Biochemist: The target is the gliding motility-associated C-terminal domain-containing protein from Putridiphycobacter roseus, and the binder is a 94-residue minibinder.

Target: MLMTFNLTYHLKLYKRVSACIVLVLLFFSCQKEEIVPNAEIYKDIDIYIPNTITTNTYGNSVFTVEIAITNDSINDFHFIIFNKMKYKVFESFNAYETTWNGQYNNEFVPSDVYTWELNFRLGNGKKKFLAGHVFVLS

Starting design: SDDDDELERAKNQIDDGVYNMQEFLFNLHKEDGVKSSDLEDLFEMLNKFGRRIRKSKNPEELIKEFLEVLEEFEKELEEVLEEHKKEEKKKKKQ

A model of the two together, with the target as the first chain:
């Protein structure tokens, strides 16, 4: 369930509260036991996938899957970003070409929550699947 | 090992916190009309910290870094919200 905060409430809460109150709000959200890791832990592969982009700005304007590999390989790579209606807005089959600028058909996509899916296979043949969300601000 | 599991649990909890902070900023944009350009430094701060989370080997140091990020986040967020409040007053006078 998404809590909707108005501006005045957020200012009062954040400004008058100690760091402890902010931590309580974060802890309260974690009590729902939803685990959405941005990177599954693989001993020989570090993967980082950002949670946000702000399109058409100078900073934070591209989405990139960052992959560092030690003593292994990535095969059958497939990365997709979907809009709310489950239509593809970005797709890549190359682990080194994963940068998305927030555009589809040469236009910035609307501000929304998008989903991504990542599939690949390790050198030993084991398949991996990760999925998550990205907040797009246009 | 038990130590590795504890570290990973701490990283996941902090990842959840960072995600909630980013969701909060997104809702300021979508629901309250805060411009994306006014929020991009806050998002960049959180994304940069998210990269550090995954590379950390020390949970006590990670928690200390998270508290430092929260303090900087609060300071910058206050500035963004005050600027937005001024912009909203200007729009009501027009």

How does it sit?

Structural biologist: Mainly on two helices. Helix 1 lays Y19, Q22, E23 and F26 against the target's strand residue F135, while helix 2 reaches target Y48, T52 and the T57–N60 loop. Structures and outcomes here are all computed, with no assay behind them. Each round modifies the incumbent, the best design so far, and only improvements carry forward.

Biochemist: Round one is D32Y/R51S. D32 grazes target L7; R51 rests on target Y48 and forms a salt bridge with target E66.

Structural biologist: It is predicted to bind far worse. Y32 finds no steady partner, and S51 hardly reaches Y48. Losing the salt bridge may matter, though the pair isn't separated.

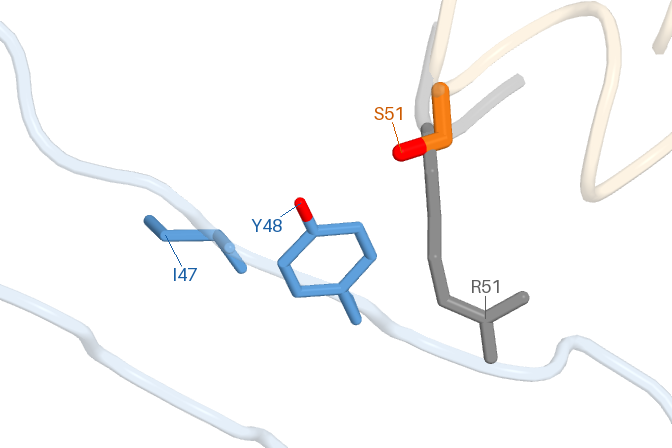
R51S near target I47 and Y48, with the old binder overlaid on the new pose: old side chain gray, new orange, target blue. The close-ups each come from a single predicted structure, whose polar contacts are dashed; the text follows the consensus of the predictions, so the two can differ.

Biochemist: What about H29N/E40K? H29 hydrogen-bonds to target S111 and touches L137; E40 lies against target T57, Y58 and G59.

Structural biologist: The modelled interaction gets much weaker. N29 loses the S111 bond, and K40 retains only T57. Either the shorter side chain or the reversed charge could be responsible.

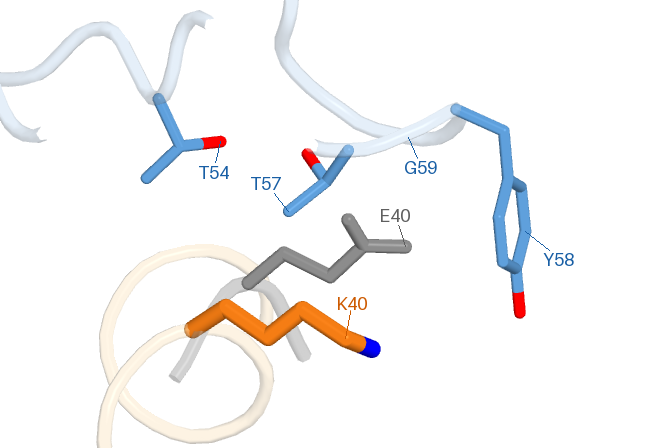
E40K beside target T57, Y58 and G59.

Biochemist: F26R/E40V changes that loop contact too, along with the ring sitting on target D112, V113, F135 and L137.

Structural biologist: It is a far poorer predicted binder, with no reliable placement to inspect. A charge probably suits that largely hydrophobic patch badly, but V40 may contribute.

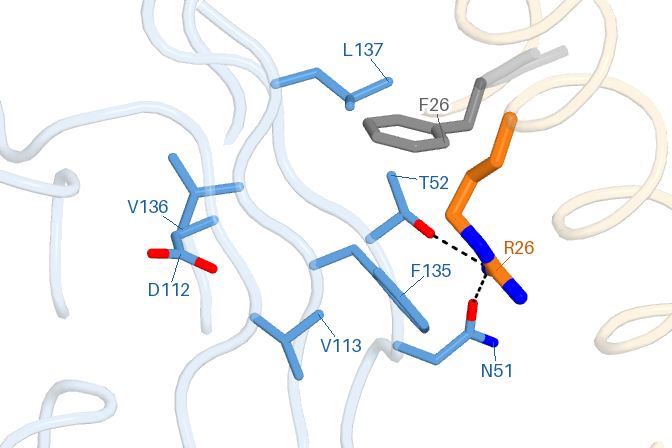
F26R with target V113, F135 and L137.

Biochemist: And E23R/F66L? E23 touches target F135, while binder F66 has no lasting target contact.

Structural biologist: That ranks worse. R23 still meets F135, and L66 stays off the interface. The binder shifts and its N47 loses a hydrogen bond to target N60, but the cause is unclear.

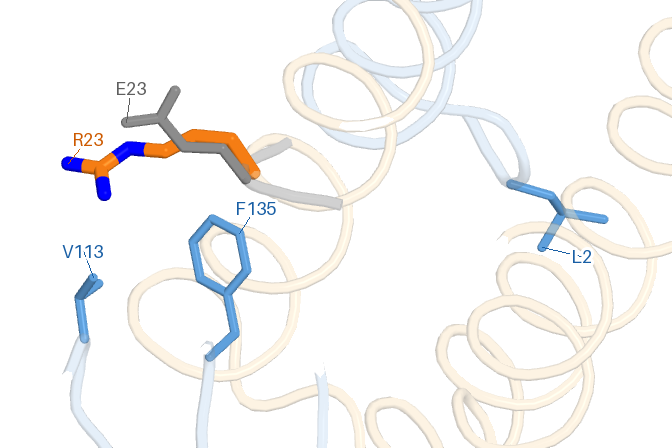
E23R near target V113 and F135.

Biochemist: How does F26I fare, replacing only the ring on that hydrophobic patch?

Structural biologist: It is expected to hurt. I26 keeps target D112 and F135 but loses V113 and L137. A compact, branched side chain apparently cannot span the same surface.

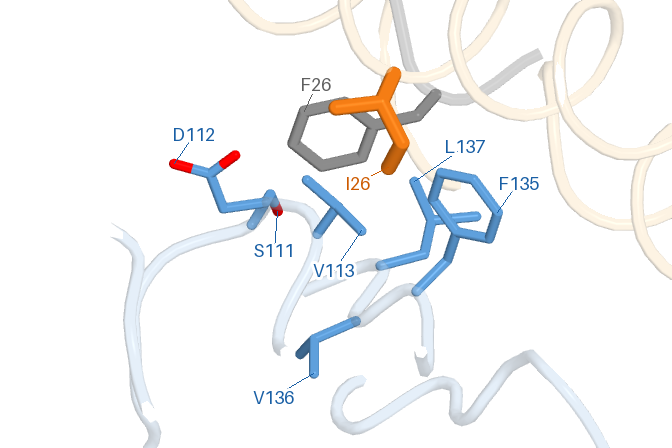
F26I facing target D112, V113, F135 and L137.

Biochemist: G50K alters a helix 2 glycine that just brushes target Y48.

Structural biologist: The modelled interaction gets stronger, making this the incumbent. K50 lies along target Y48, P50 and N51 and hydrogen-bonds to N51. Its long chain probably fills space that glycine leaves empty.

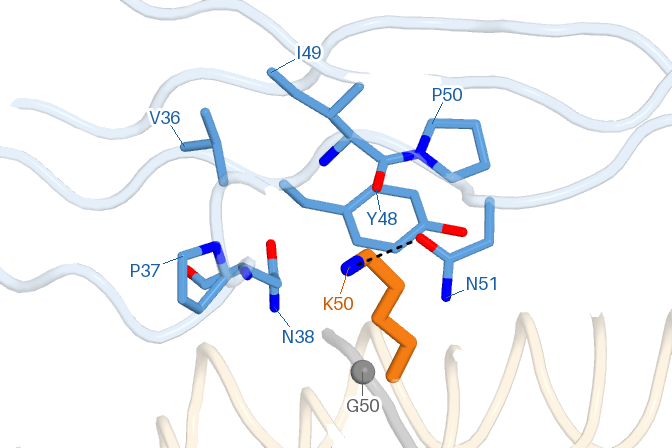
G50K alongside target Y48, P50 and N51.

Biochemist: Then S36P/E82D? S36 touches target L137; E82 has no regular partner.

Structural biologist: The ranking is essentially unchanged. P36 contacts target T54 as well as L137, and D82 remains unengaged, so proline seems tolerated here.

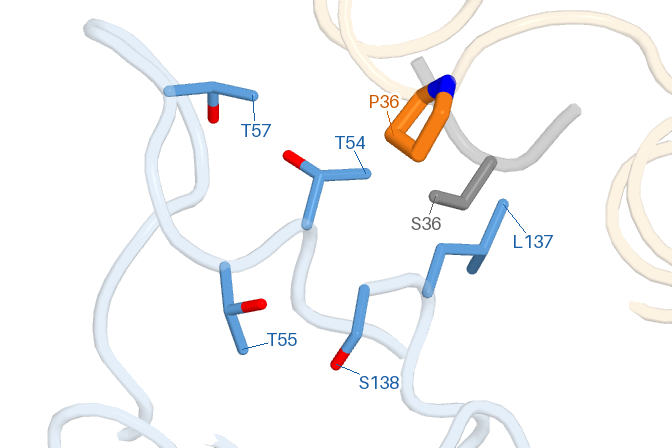
S36P near target T54 and L137.

Biochemist: E23L/E82M changes the glutamate on target F135 and that same unengaged position.

Structural biologist: This ranks far worse. L23 keeps F135 and M82 gains nothing steady. In the shifted pose, binder Y19 and Q22 stop packing on target N51, which the substitutions' own contacts don't explain.

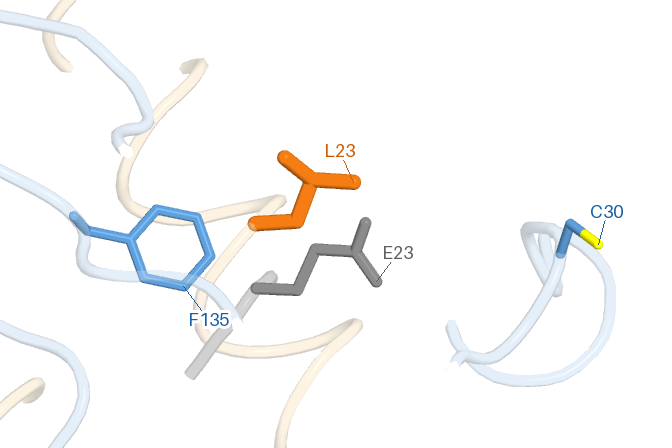
E23L beside target C30 and F135.

Biochemist: What about Y19F/E23L? Besides E23's contact with F135, the incumbent's Y19 touches target N51, H133 and F135.

Structural biologist: Predicted binding stays about level. Both replacements keep those contacts, so Y19's hydroxyl looks dispensable here, and leucine at 23 isn't invariably harmful.

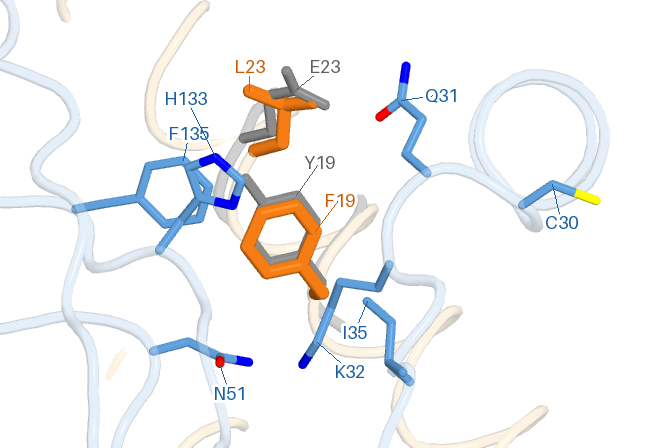
Y19F/E23L with target N51, H133 and F135.

Biochemist: In D15R/D38E, D15 skims target V36, and D38 has no stable contact.

Structural biologist: The pair is a much poorer predicted binder. R15 reaches target P37; E38 engages nothing. Binder Y19 slips off target N51, and K50 off P50, so the change in pose may be the cost.

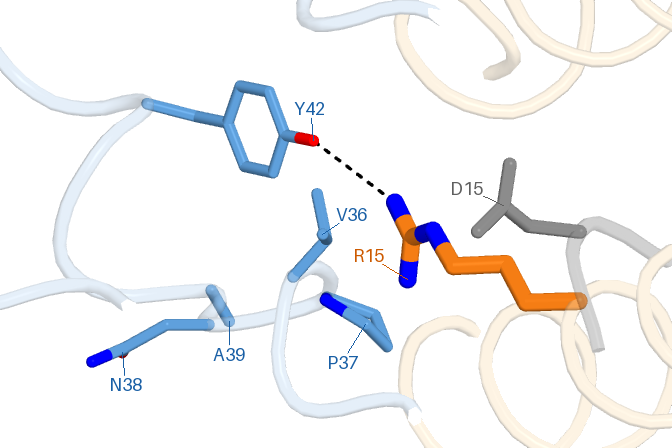
D15R near target V36 and P37.

Biochemist: And E44D, where the binder's glutamate has no consistent partner?

Structural biologist: It ranks about the same. Aspartate has none either, which likely explains the indifference.

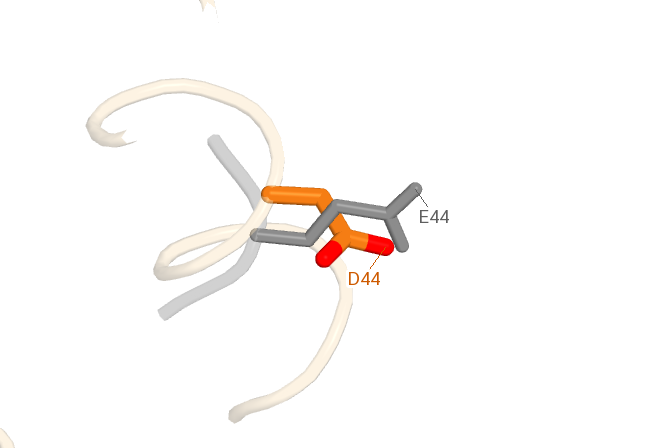
E44D, with no target residue near enough to draw.

Biochemist: Consider E8Y/R54S. E8 only grazes target A39, while R54 lies on target D46, I47 and Y48.

Structural biologist: It is predicted to bind better and becomes the incumbent. Y8 settles against target I41, Y42 and K43, while S54 largely withdraws. The ring's added surface could explain the gain, but so could removing a bulky arginine.

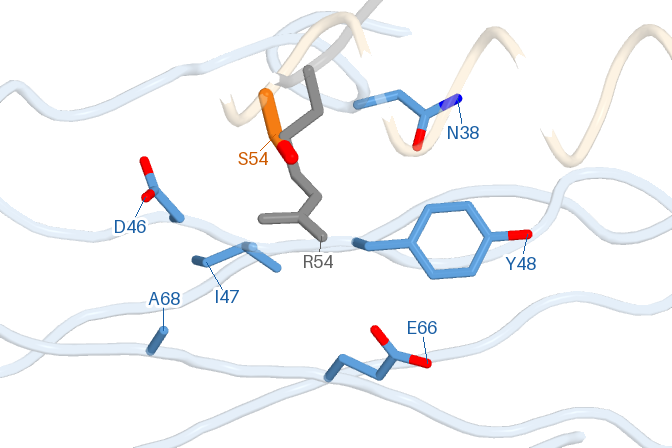
R54S opposite target D46, I47 and Y48.

Biochemist: What of E23N/E78R? E23 still meets target F135, and E78 brushes target K15, R16 and S18.

Structural biologist: The modelled interaction hardly changes. N23 keeps F135 and R78 loses those glancing contacts, suggesting they matter little.

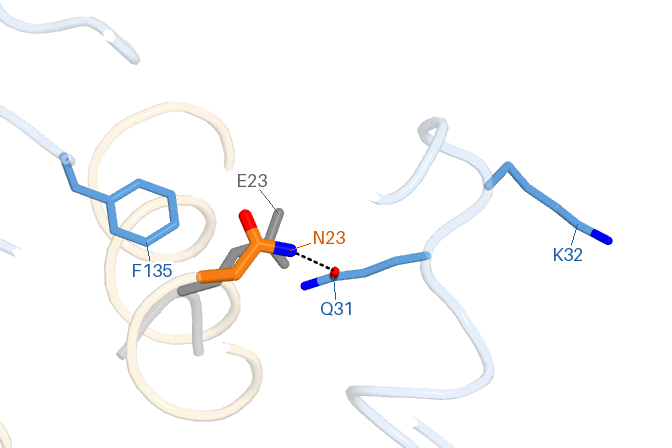
E23N near target K32 and F135.

Biochemist: F43Y adds a hydroxyl to the binder ring on target T52, T54 and L137.

Structural biologist: It is predicted to bind worse. Y43 keeps T52 and L137 but leaves T54. The hydroxyl finds no target hydrogen bond, and may add unwelcome bulk or polarity.

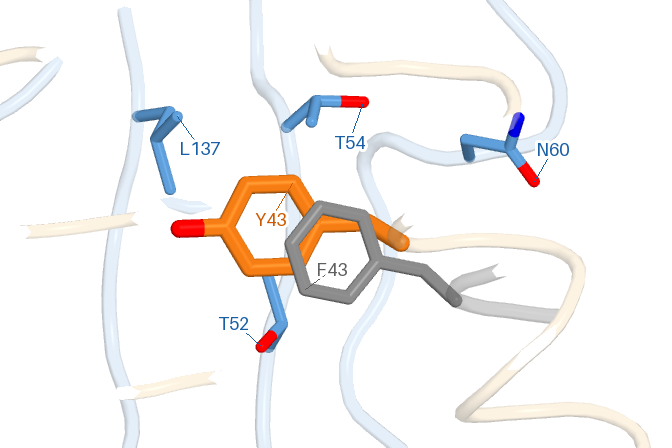
F43Y among target T52, T54 and L137.

Biochemist: How about E23N alone, at the contact with target F135?

Structural biologist: Its ranking barely moves. Asparagine preserves the contact, so the negative charge seems unnecessary.

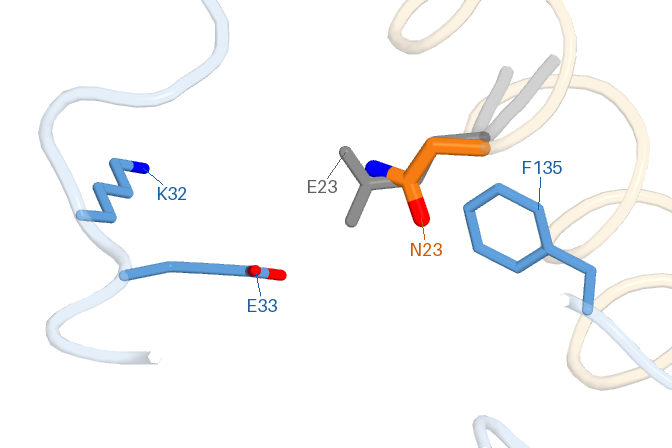
E23N beside target E33 and F135.

Biochemist: Now Q22S/F43L. Q22 hydrogen-bonds to target N51 and T52 and touches F135; F43 covers target T52, T54 and L137.

Structural biologist: This is a better predicted binder, and the new incumbent. S22 makes only glancing contact, while L43 holds T52 and L137. Hydrogen bonds appear from binder Y19 to target H133 and binder N47 to target T52. Smaller side chains may let the helices settle, though neither earns separate credit. Since leucine also gives up T54, that loss alone probably doesn't explain tyrosine's result.

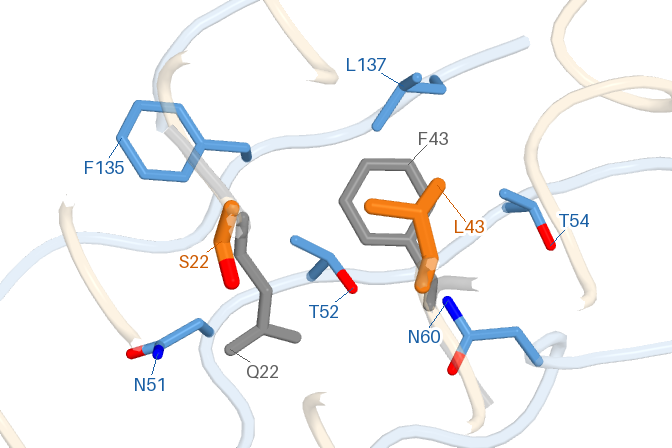
Q22S/F43L facing target N51, T52, F135 and L137.

Biochemist: And F26L/L28F? F26 spans target D112, V113, F135 and L137; L28 has no steady target contact.

Structural biologist: The modelled interaction gets weaker. L26 gains S111 but, like isoleucine, misses V113, and F28 stays unengaged. The missing ring is the likelier cause, although F28 can't be excluded.

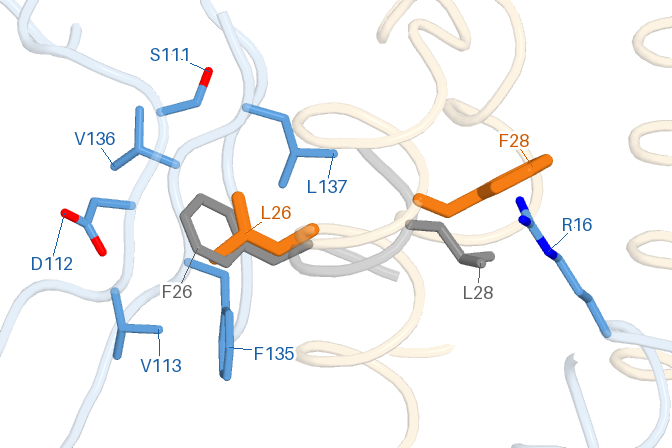
F26L/L28F with target S111, V113, F135 and L137.

Biochemist: Which design comes out best?

Structural biologist: The one carrying E8Y/Q22S/F43L/G50K/R54S. It is predicted to bind far better than the start, with a confidently modelled interface.

Final design: SDDDDELYRAKNQIDDGVYNMSEFLFNLHKEDGVKSSDLEDLLEMLNKFKRRISKSKNPEELIKEFLEVLEEFEKELEEVLEEHKKEEKKKKKQ

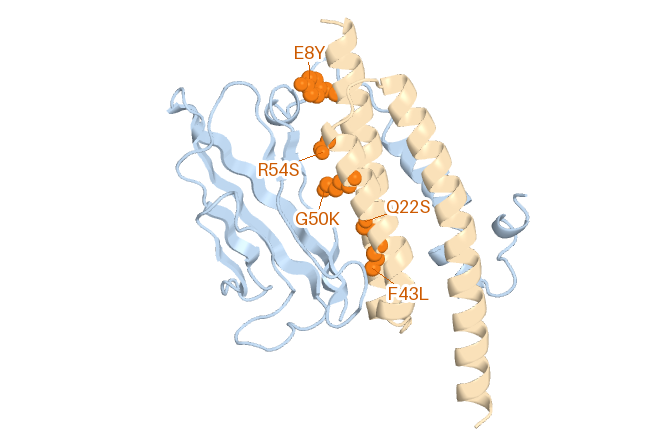
The final complex, target pale blue and binder pale orange, with substituted side chains as orange spheres.

Biochemist: So what does this target want?

Structural biologist: The predictions favor phenylalanine at binder position 26, across target V113, F135 and L137, and a ring at 19, by target H133. Position 50 benefits from lysine's reach along target Y48 to N51. Leucine at 43 with serine at 22 is favored as a pair, as is tyrosine at 8 with serine at 54.

Around those, the best model retains the binder's polar contacts: H29 and K30 to target S111, E40 to target T57 and G59, N47 to target T52 and N60, and R51 to target E66. Binder position 23 accepts asparagine, and 44 accepts either acid.

The predictions argue against isoleucine at 26 and tyrosine at 43. Other replacements of F26, and changes to H29, E40 or R51, also look unfavorable, though that evidence comes only from paired substitutions.